Q: The target is the Thoeris protein ThsB TIR-like domain-containing protein from Bacteroidota: MARKTFFSFHYGNDVWRANIVRNSWVTQDRQAAGFVDAADFEEVKKGGDAAIKKWIREQLNGTSVTIVLIGSETNTRDYIKYELQQSYEKGNGLLGIYIHQVKDKDGKTSIKGSNQFGVIGKDSAGKDVYFSTDYPCYDWINDNGYANLGSWIEAAAKKAGR

The starting design is a 79-residue minibinder: NDDNTRDVRVIIDAKDVDEVQVAAKGEIVDVDKSNIKITKDKVEIDFEVDLDTEYVVIQYYKNEKGLLKFSDTIFKVKN

Co-folded model of the target and the binder:
Amino acid sequence: MARKTFFSFHYGNDVWRANIVRNSWVTQDRQAAGFVDAADFEEVKKGGDAAIKKWIREQLNGTSVTIVLIGSETNTRDYIKYELQQSYEKGNGLLGIYIHQVKDKDGKTSIKGSNQFGVIGKDSAGKDVYFSTDYPCYDWINDNGYANLGSWIEAAAKKAGR
Amino acid sequence: NDDNTRDVRVIIDAKDVDEVQVAAKGEIVDVDKSNIKITKDKVEIDFEVDLDTEYVVIQYYKNEKGLLKFSDTIFKVKN
């Protein structure tokens, strides 16, 4: 049984790239959450901050791993940090995937984005936990993500005790 | 086959499609623009994929009431 995985990404210029990665997981008869349909997300946004946060918590239910898809603008998205904080708090495995080398609709690559999302929680000693320093980030293209995504997800889940 | 490829034809009943992309095995599939036919009511695409390809993803924008909506459709192409 494949793990249910939450995909966190920015809709902006990288939507084509992010969906190539997410659909690679879904097409392998596996379960995904986070992003489903742009129309659904636009409807949630109408409800404001509380509705967006509620939707995020609902999408995280039943997941065991959270993946941040890192495009050129991902670090500017208002809710990425909240998604990471909630994922850490519930004990999900965490990893990043750089998607800037995935070609867009025009066959073009993009600029590598930042994995700096700030503090996402505290460990048992009260020390700050950062996504950028405590979790791996892979490159979809350079690291053969299509073949290796399953093993990346399992490693993240194992690290988290899931 | 002449490079271990399979010819695929996809027809999607969709209105007001603006742009379309084909993906397989985690990457874009190059499709000659002459093989992409977008009409008012549907999209028809002819392309080739590797024989070991199991799924093809068609990603596209639709114009819905003046807003561009990103959509996708997944097809199984391997028995």

Where do they meet?

A: Binder strands lie against the target's helical Val15, Trp16, Asn19, Ile20 and Asn23, while a binder loop reaches Lys103, Trp140, Ile141 and Tyr146. All structures and outcomes here are computed rather than measured. Substitutions are in the binder; abbreviated residues are the target's unless marked otherwise.

Q: Valine 20 grazes Trp16, glutamine 59 hydrogen-bonds to the Trp16 and Ile20 backbone, and phenylalanine 70 rests on Val15, Trp16 and Asn19. Does changing them to isoleucine, proline and valine, respectively, tend to improve or spoil binding?

A: It tends to spoil predicted binding, and no reliable pose emerges. Proline may disrupt its strand, though its effect is not isolated.

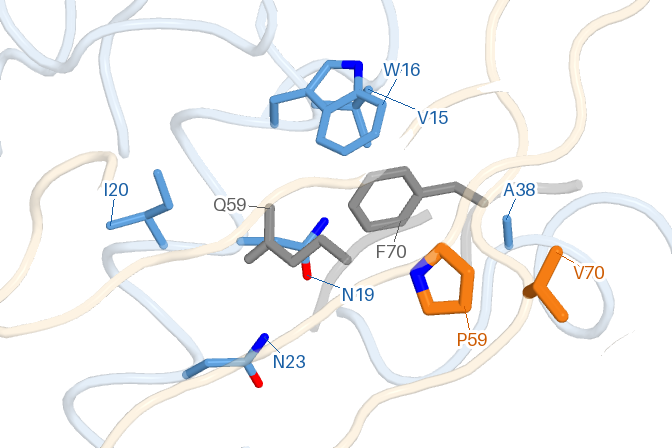
Phenylalanine 70 to valine and glutamine 59 to proline, overlaid on the earlier pose near Trp16 and Asn19, with old side chains gray, new ones orange and target residues blue. Dashes in these pictures mark polar contacts in a single prediction; the text follows the consensus of the predictions, so the two can differ.

Q: Glutamine 21 touches Trp16; glutamate 54 has no steady contact. How do glutamine 21 to methionine and glutamate 54 to aspartate affect the favourability of binding?

A: It goes up in the prediction, making this the running best. Methionine reaches Trp16, Ile20 and Lys105, plausibly suiting their nonpolar surfaces, while the aspartate stays uninvolved.

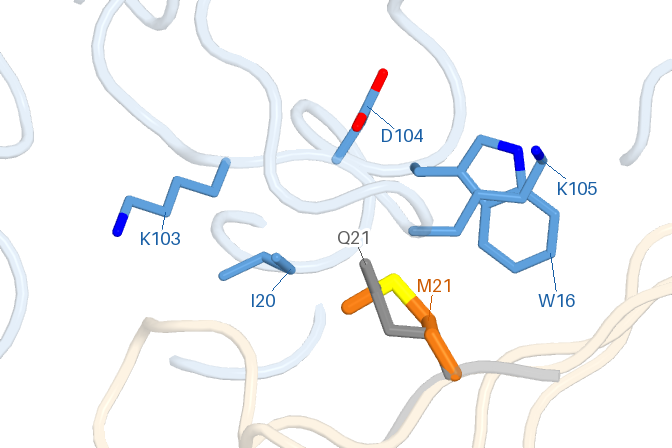
Glutamine 21 to methionine near Trp16, Ile20 and Lys105.

Q: Would changing that methionine 21 to glutamine, with tyrosine 60 to phenylalanine where it brushes Trp16, strengthen the grip?

A: No, the predicted grip is far weaker, with no dependable pose. The starting design manages with glutamine, so the phenylalanine may share responsibility.

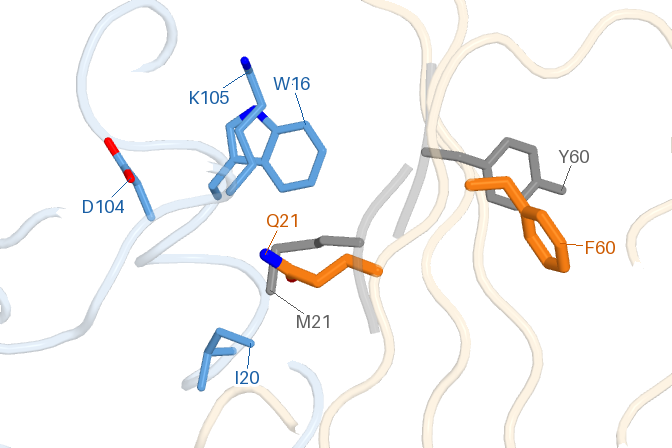
Methionine 21 to glutamine and tyrosine 60 to phenylalanine near Trp16 and Ile20.

Q: Isoleucine 28 lies against Lys103 and Lys105; glutamine 59 hydrogen-bonds to Trp16, Ile20 and Asn23. True or false: isoleucine 28 to serine with glutamine 59 to methionine would favor binding.

A: False; it is predicted to disfavor binding. Serine only skims the target, methionine finds no steady partner, and the pose shifts. Lost packing and hydrogen bonds could both matter.

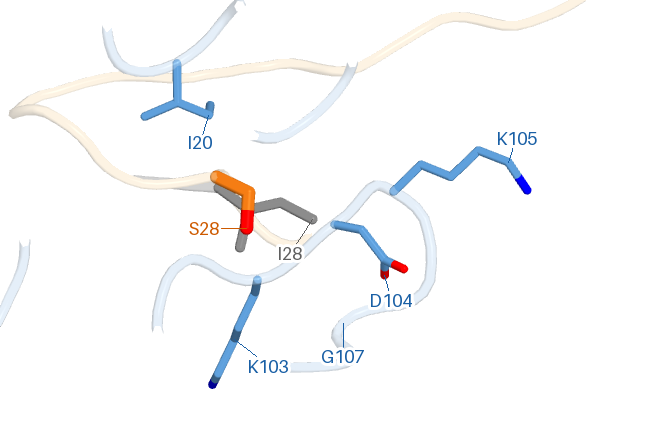
Isoleucine 28 to serine near Lys103 and Lys105.

Q: Lysine 25 touches Tyr146, lysine 65 nothing consistently, and phenylalanine 70 Val15, Trp16, Asn19 and Asp37. Does changing them to glycine, aspartate and leucine, respectively, strengthen or weaken the complex?

A: It weakens the modelled complex. Glycine hardly reaches Tyr146 and leucine loses Asp37, suggesting that the smaller residues cover too little.

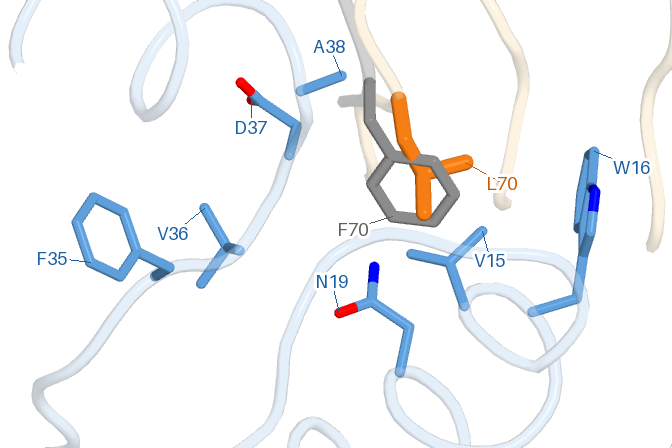
Phenylalanine 70 to leucine near Val15, Trp16 and Asp37.

Q: How is recognition altered by changing hydrogen-bonding glutamine 59 to glutamate, and tyrosine 61, on Val15 and Trp16, to glutamate?

A: Predicted recognition is about unchanged, so the running best stays. Glutamate 59 keeps a hydrogen bond to Ile20's backbone and glutamate 61 still touches Trp16, which may be enough.

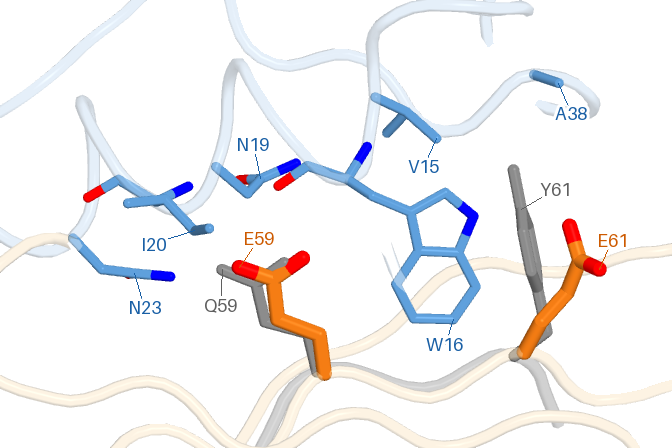
Glutamine 59 and tyrosine 61, each to glutamate, near Trp16 and Ile20.

Q: Take lysine 25 to phenylalanine by Tyr146, isoleucine 28 to valine by Lys103 and Lys105, and tyrosine 61 to serine by Val15 and Trp16. Does this improve or spoil binding?

A: It tends to spoil it, by prediction. Phenylalanine keeps Tyr146, but valine loses Lys105 and serine loses Val15, so reduced reach may contribute.

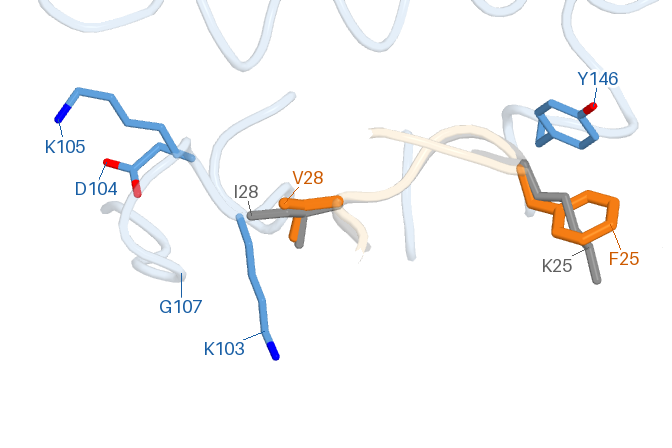
Isoleucine 28 to valine and lysine 25 to phenylalanine near Lys103 and Tyr146.

Q: Glycine 26 makes a backbone hydrogen bond to Trp140, isoleucine 28 meets Lys103 and Lys105, and leucine 68 grazes Ala39. How does favourability respond to histidine, valine and methionine, respectively?

A: The computed favourability goes down. Histidine touches Tyr146 but loses the Trp140 bond, valine makes only glancing contact, and methionine none that lasts. The loop may need glycine's backbone freedom.

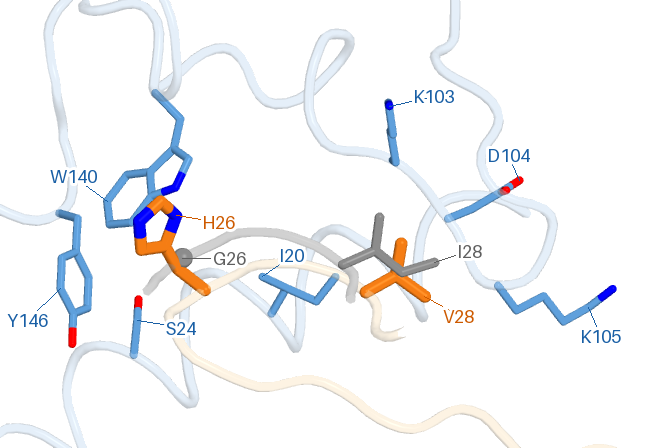
Glycine 26 to histidine and isoleucine 28 to valine near Trp140, Tyr146 and Lys103.

Q: Would lysine 25 to isoleucine, at Tyr146, and tyrosine 61 to phenylalanine, at Val15 and Trp16, strengthen the grip?

A: No, the expected grip is much weaker, and the binder has no trustworthy placement. No contacts are available to explain why.

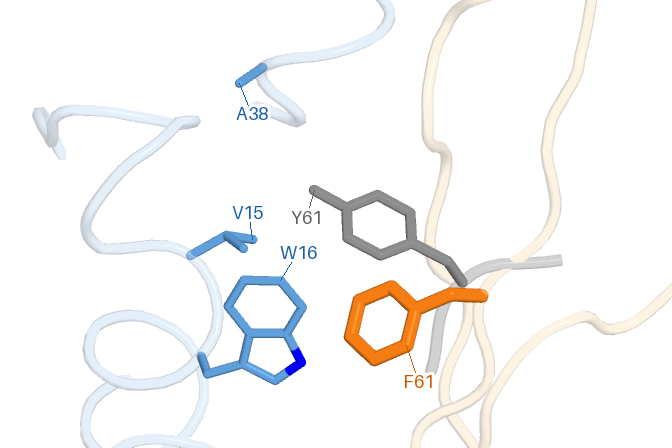
Tyrosine 61 to phenylalanine near Val15 and Trp16.

Q: Glutamate 19 touches Trp16 and forms a salt bridge with Lys105; phenylalanine 70 covers Val15 and Trp16. True or false: glutamate 19 to leucine with phenylalanine 70 to tryptophan would favor binding.

A: False; the prediction disfavors it. Leucine touches Lys105 but cannot pair with its charge, and tryptophan moves toward Tyr11 and Val36. Both leave Trp16, probably at a cost.

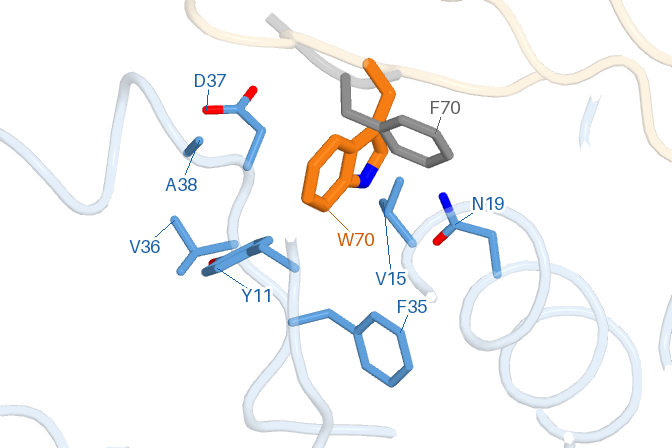
Phenylalanine 70 to tryptophan near Tyr11, Val15 and Asp37.

Q: Does lysine 25 to asparagine at Tyr146, with the non-contacting aspartate 30 to glutamate and tyrosine 61 to lysine at Val15 and Trp16, strengthen or weaken the complex?

A: It greatly weakens the predicted complex. With no convincing pose, the cause remains open.

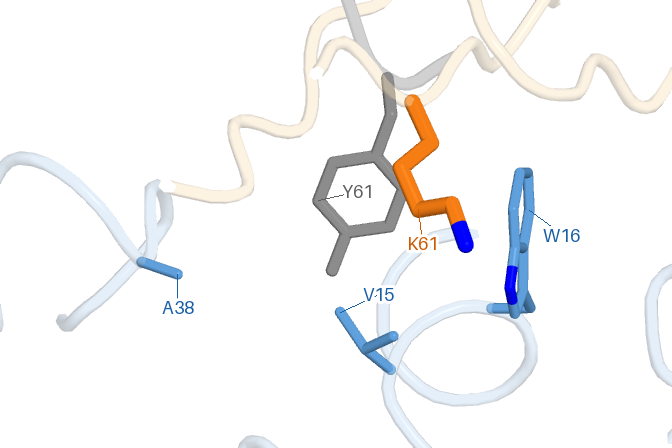
Tyrosine 61 to lysine near Val15 and Trp16.

Q: Glutamate 27 rests on Ile141, lysine 69 brushes Asp37, Ala39 and Asp40, and isoleucine 74 meets Val26 and Thr27. How do aspartate, tyrosine and leucine, respectively, alter recognition?

A: Modelled recognition worsens. Tyrosine settles on Ala39, but aspartate scarcely reaches Ile141 and leucine loses Val26. Removing a positive charge near target aspartates may also hurt.

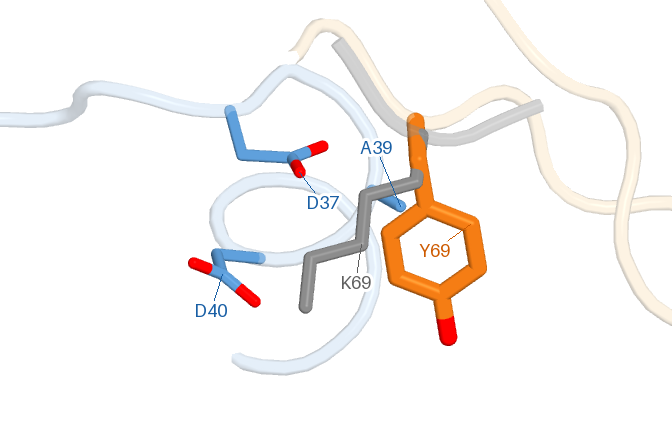
Lysine 69 to tyrosine near Asp37, Ala39 and Asp40.

Q: Does lysine 25 to tryptophan, on Tyr146, with phenylalanine 70 to tyrosine, on Val15 and Trp16, improve or spoil binding?

A: It tends to spoil computed binding. Tryptophan retains Tyr146; tyrosine hydrogen-bonds to Asn23 but gives up Trp16 and Asp37, possibly a poor trade.

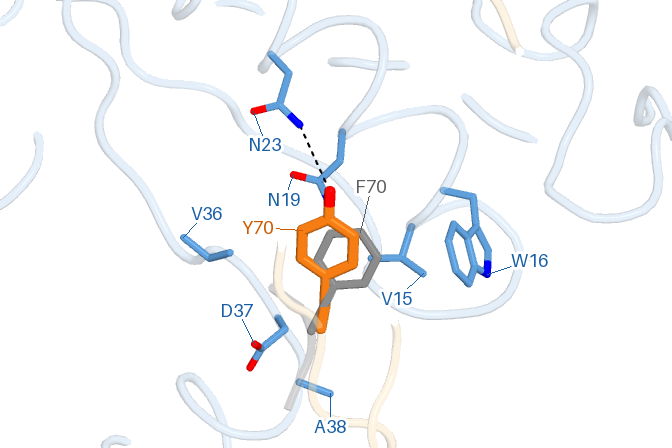
Phenylalanine 70 to tyrosine near Trp16, Asn19 and Asn23.

Q: Leucine 68 grazes Ala39; aspartate 72 has a salt bridge with Arg22 and a hydrogen bond to Asn23. How is favourability affected by changing both to serine?

A: It goes up in the model, and this variant becomes the running best. Serine 68 still grazes Ala39, and serine 72 keeps the Asn23 bond without the salt bridge. The contacts do not explain the gain.

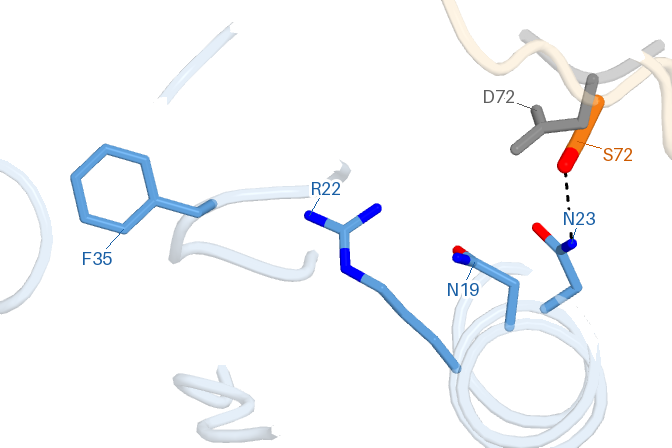
Aspartate 72 to serine near Arg22 and Asn23.

Q: Would the non-contacting aspartate 18 to lysine, isoleucine 28 to methionine at Lys103 and Lys105, and tyrosine 61 to glutamine at Val15 and Trp16 strengthen the grip?

A: Yes, predicted binding strengthens, and all three are carried forward. Methionine lies on Lys103 and Gly107, glutamine keeps Trp16, and lysine makes no steady contact. The binder's Ala23 also meets Ile20, so closer seating may help.

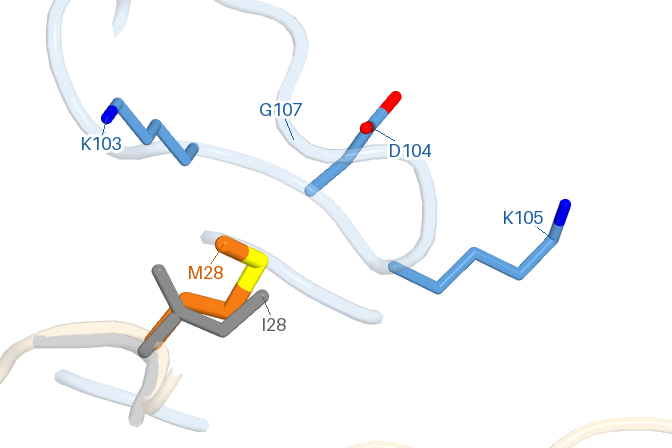
Isoleucine 28 to methionine near Lys103 and Gly107.

Q: Lysine 25 touches Tyr146, valine 56 has no steady partner, and tyrosine 60 brushes Trp16. True or false: changing them to arginine, serine and lysine, respectively, would favor binding.

A: True, as predicted, giving a new running best. Arginine keeps Tyr146, serine hydrogen-bonds to Asn23, and lysine lies against Trp16. The binder's Ile58 now meets Trp16, Asn19 and Ile20, which probably outweighs lost contacts with Thr27 and Gly107.

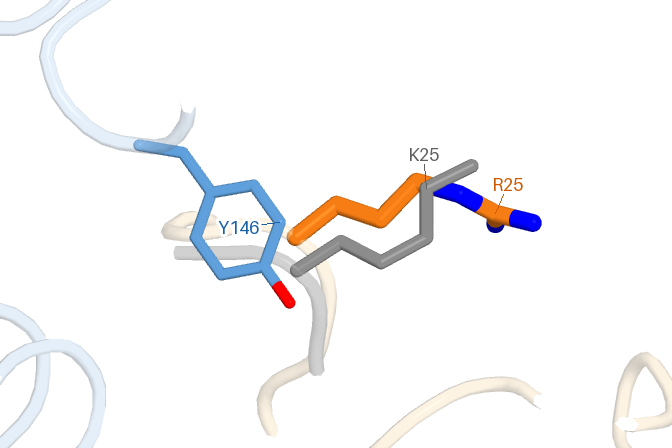
Lysine 25 to arginine beside Tyr146.

Q: Which design is best overall?

A: That last variant, predicted to bind far better than the start, with a confidently modelled interface: NDDNTRDVRVIIDAKDVKEVMVAARGEMVDVDKSNIKITKDKVEIDFEVDLDTDYSVIQKQKNEKGLSKFSSTIFKVKN

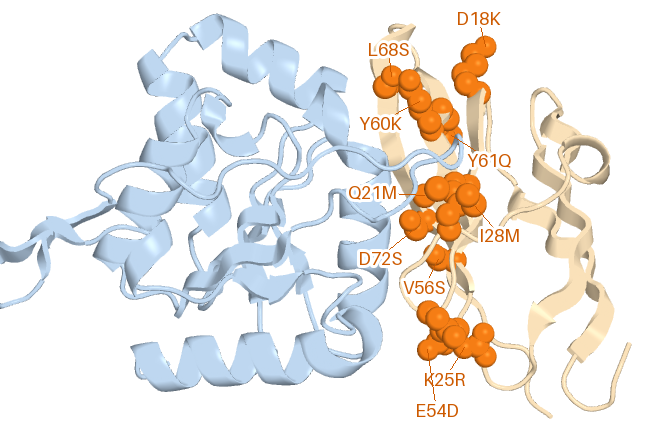
The final complex, target pale blue and binder pale orange, with side chains that differ from the start as orange spheres.

Q: What does this target want from a binder?

A: The predictions favor nonpolar packing around Trp16 and Ile20, supplied by the binder's Met21, Ile58 and Phe70, with Lys60 alongside. They favor small hydrogen-bonding residues at binder positions 56 and 72 facing Asn23, and glutamate at 19 pairing with Lys105. In the binder's loop, they favor a long basic residue at 25 on Tyr146, glycine at 26 for Trp140, glutamate at 27 on Ile141, and a long nonpolar residue at 28 on Lys103.

They argue against strand prolines, shortening 27 or 28, uncharged residues at 25, and replacing the binder's Gly26 or Phe70. Since the substitutions come in groups, each preference remains an inference.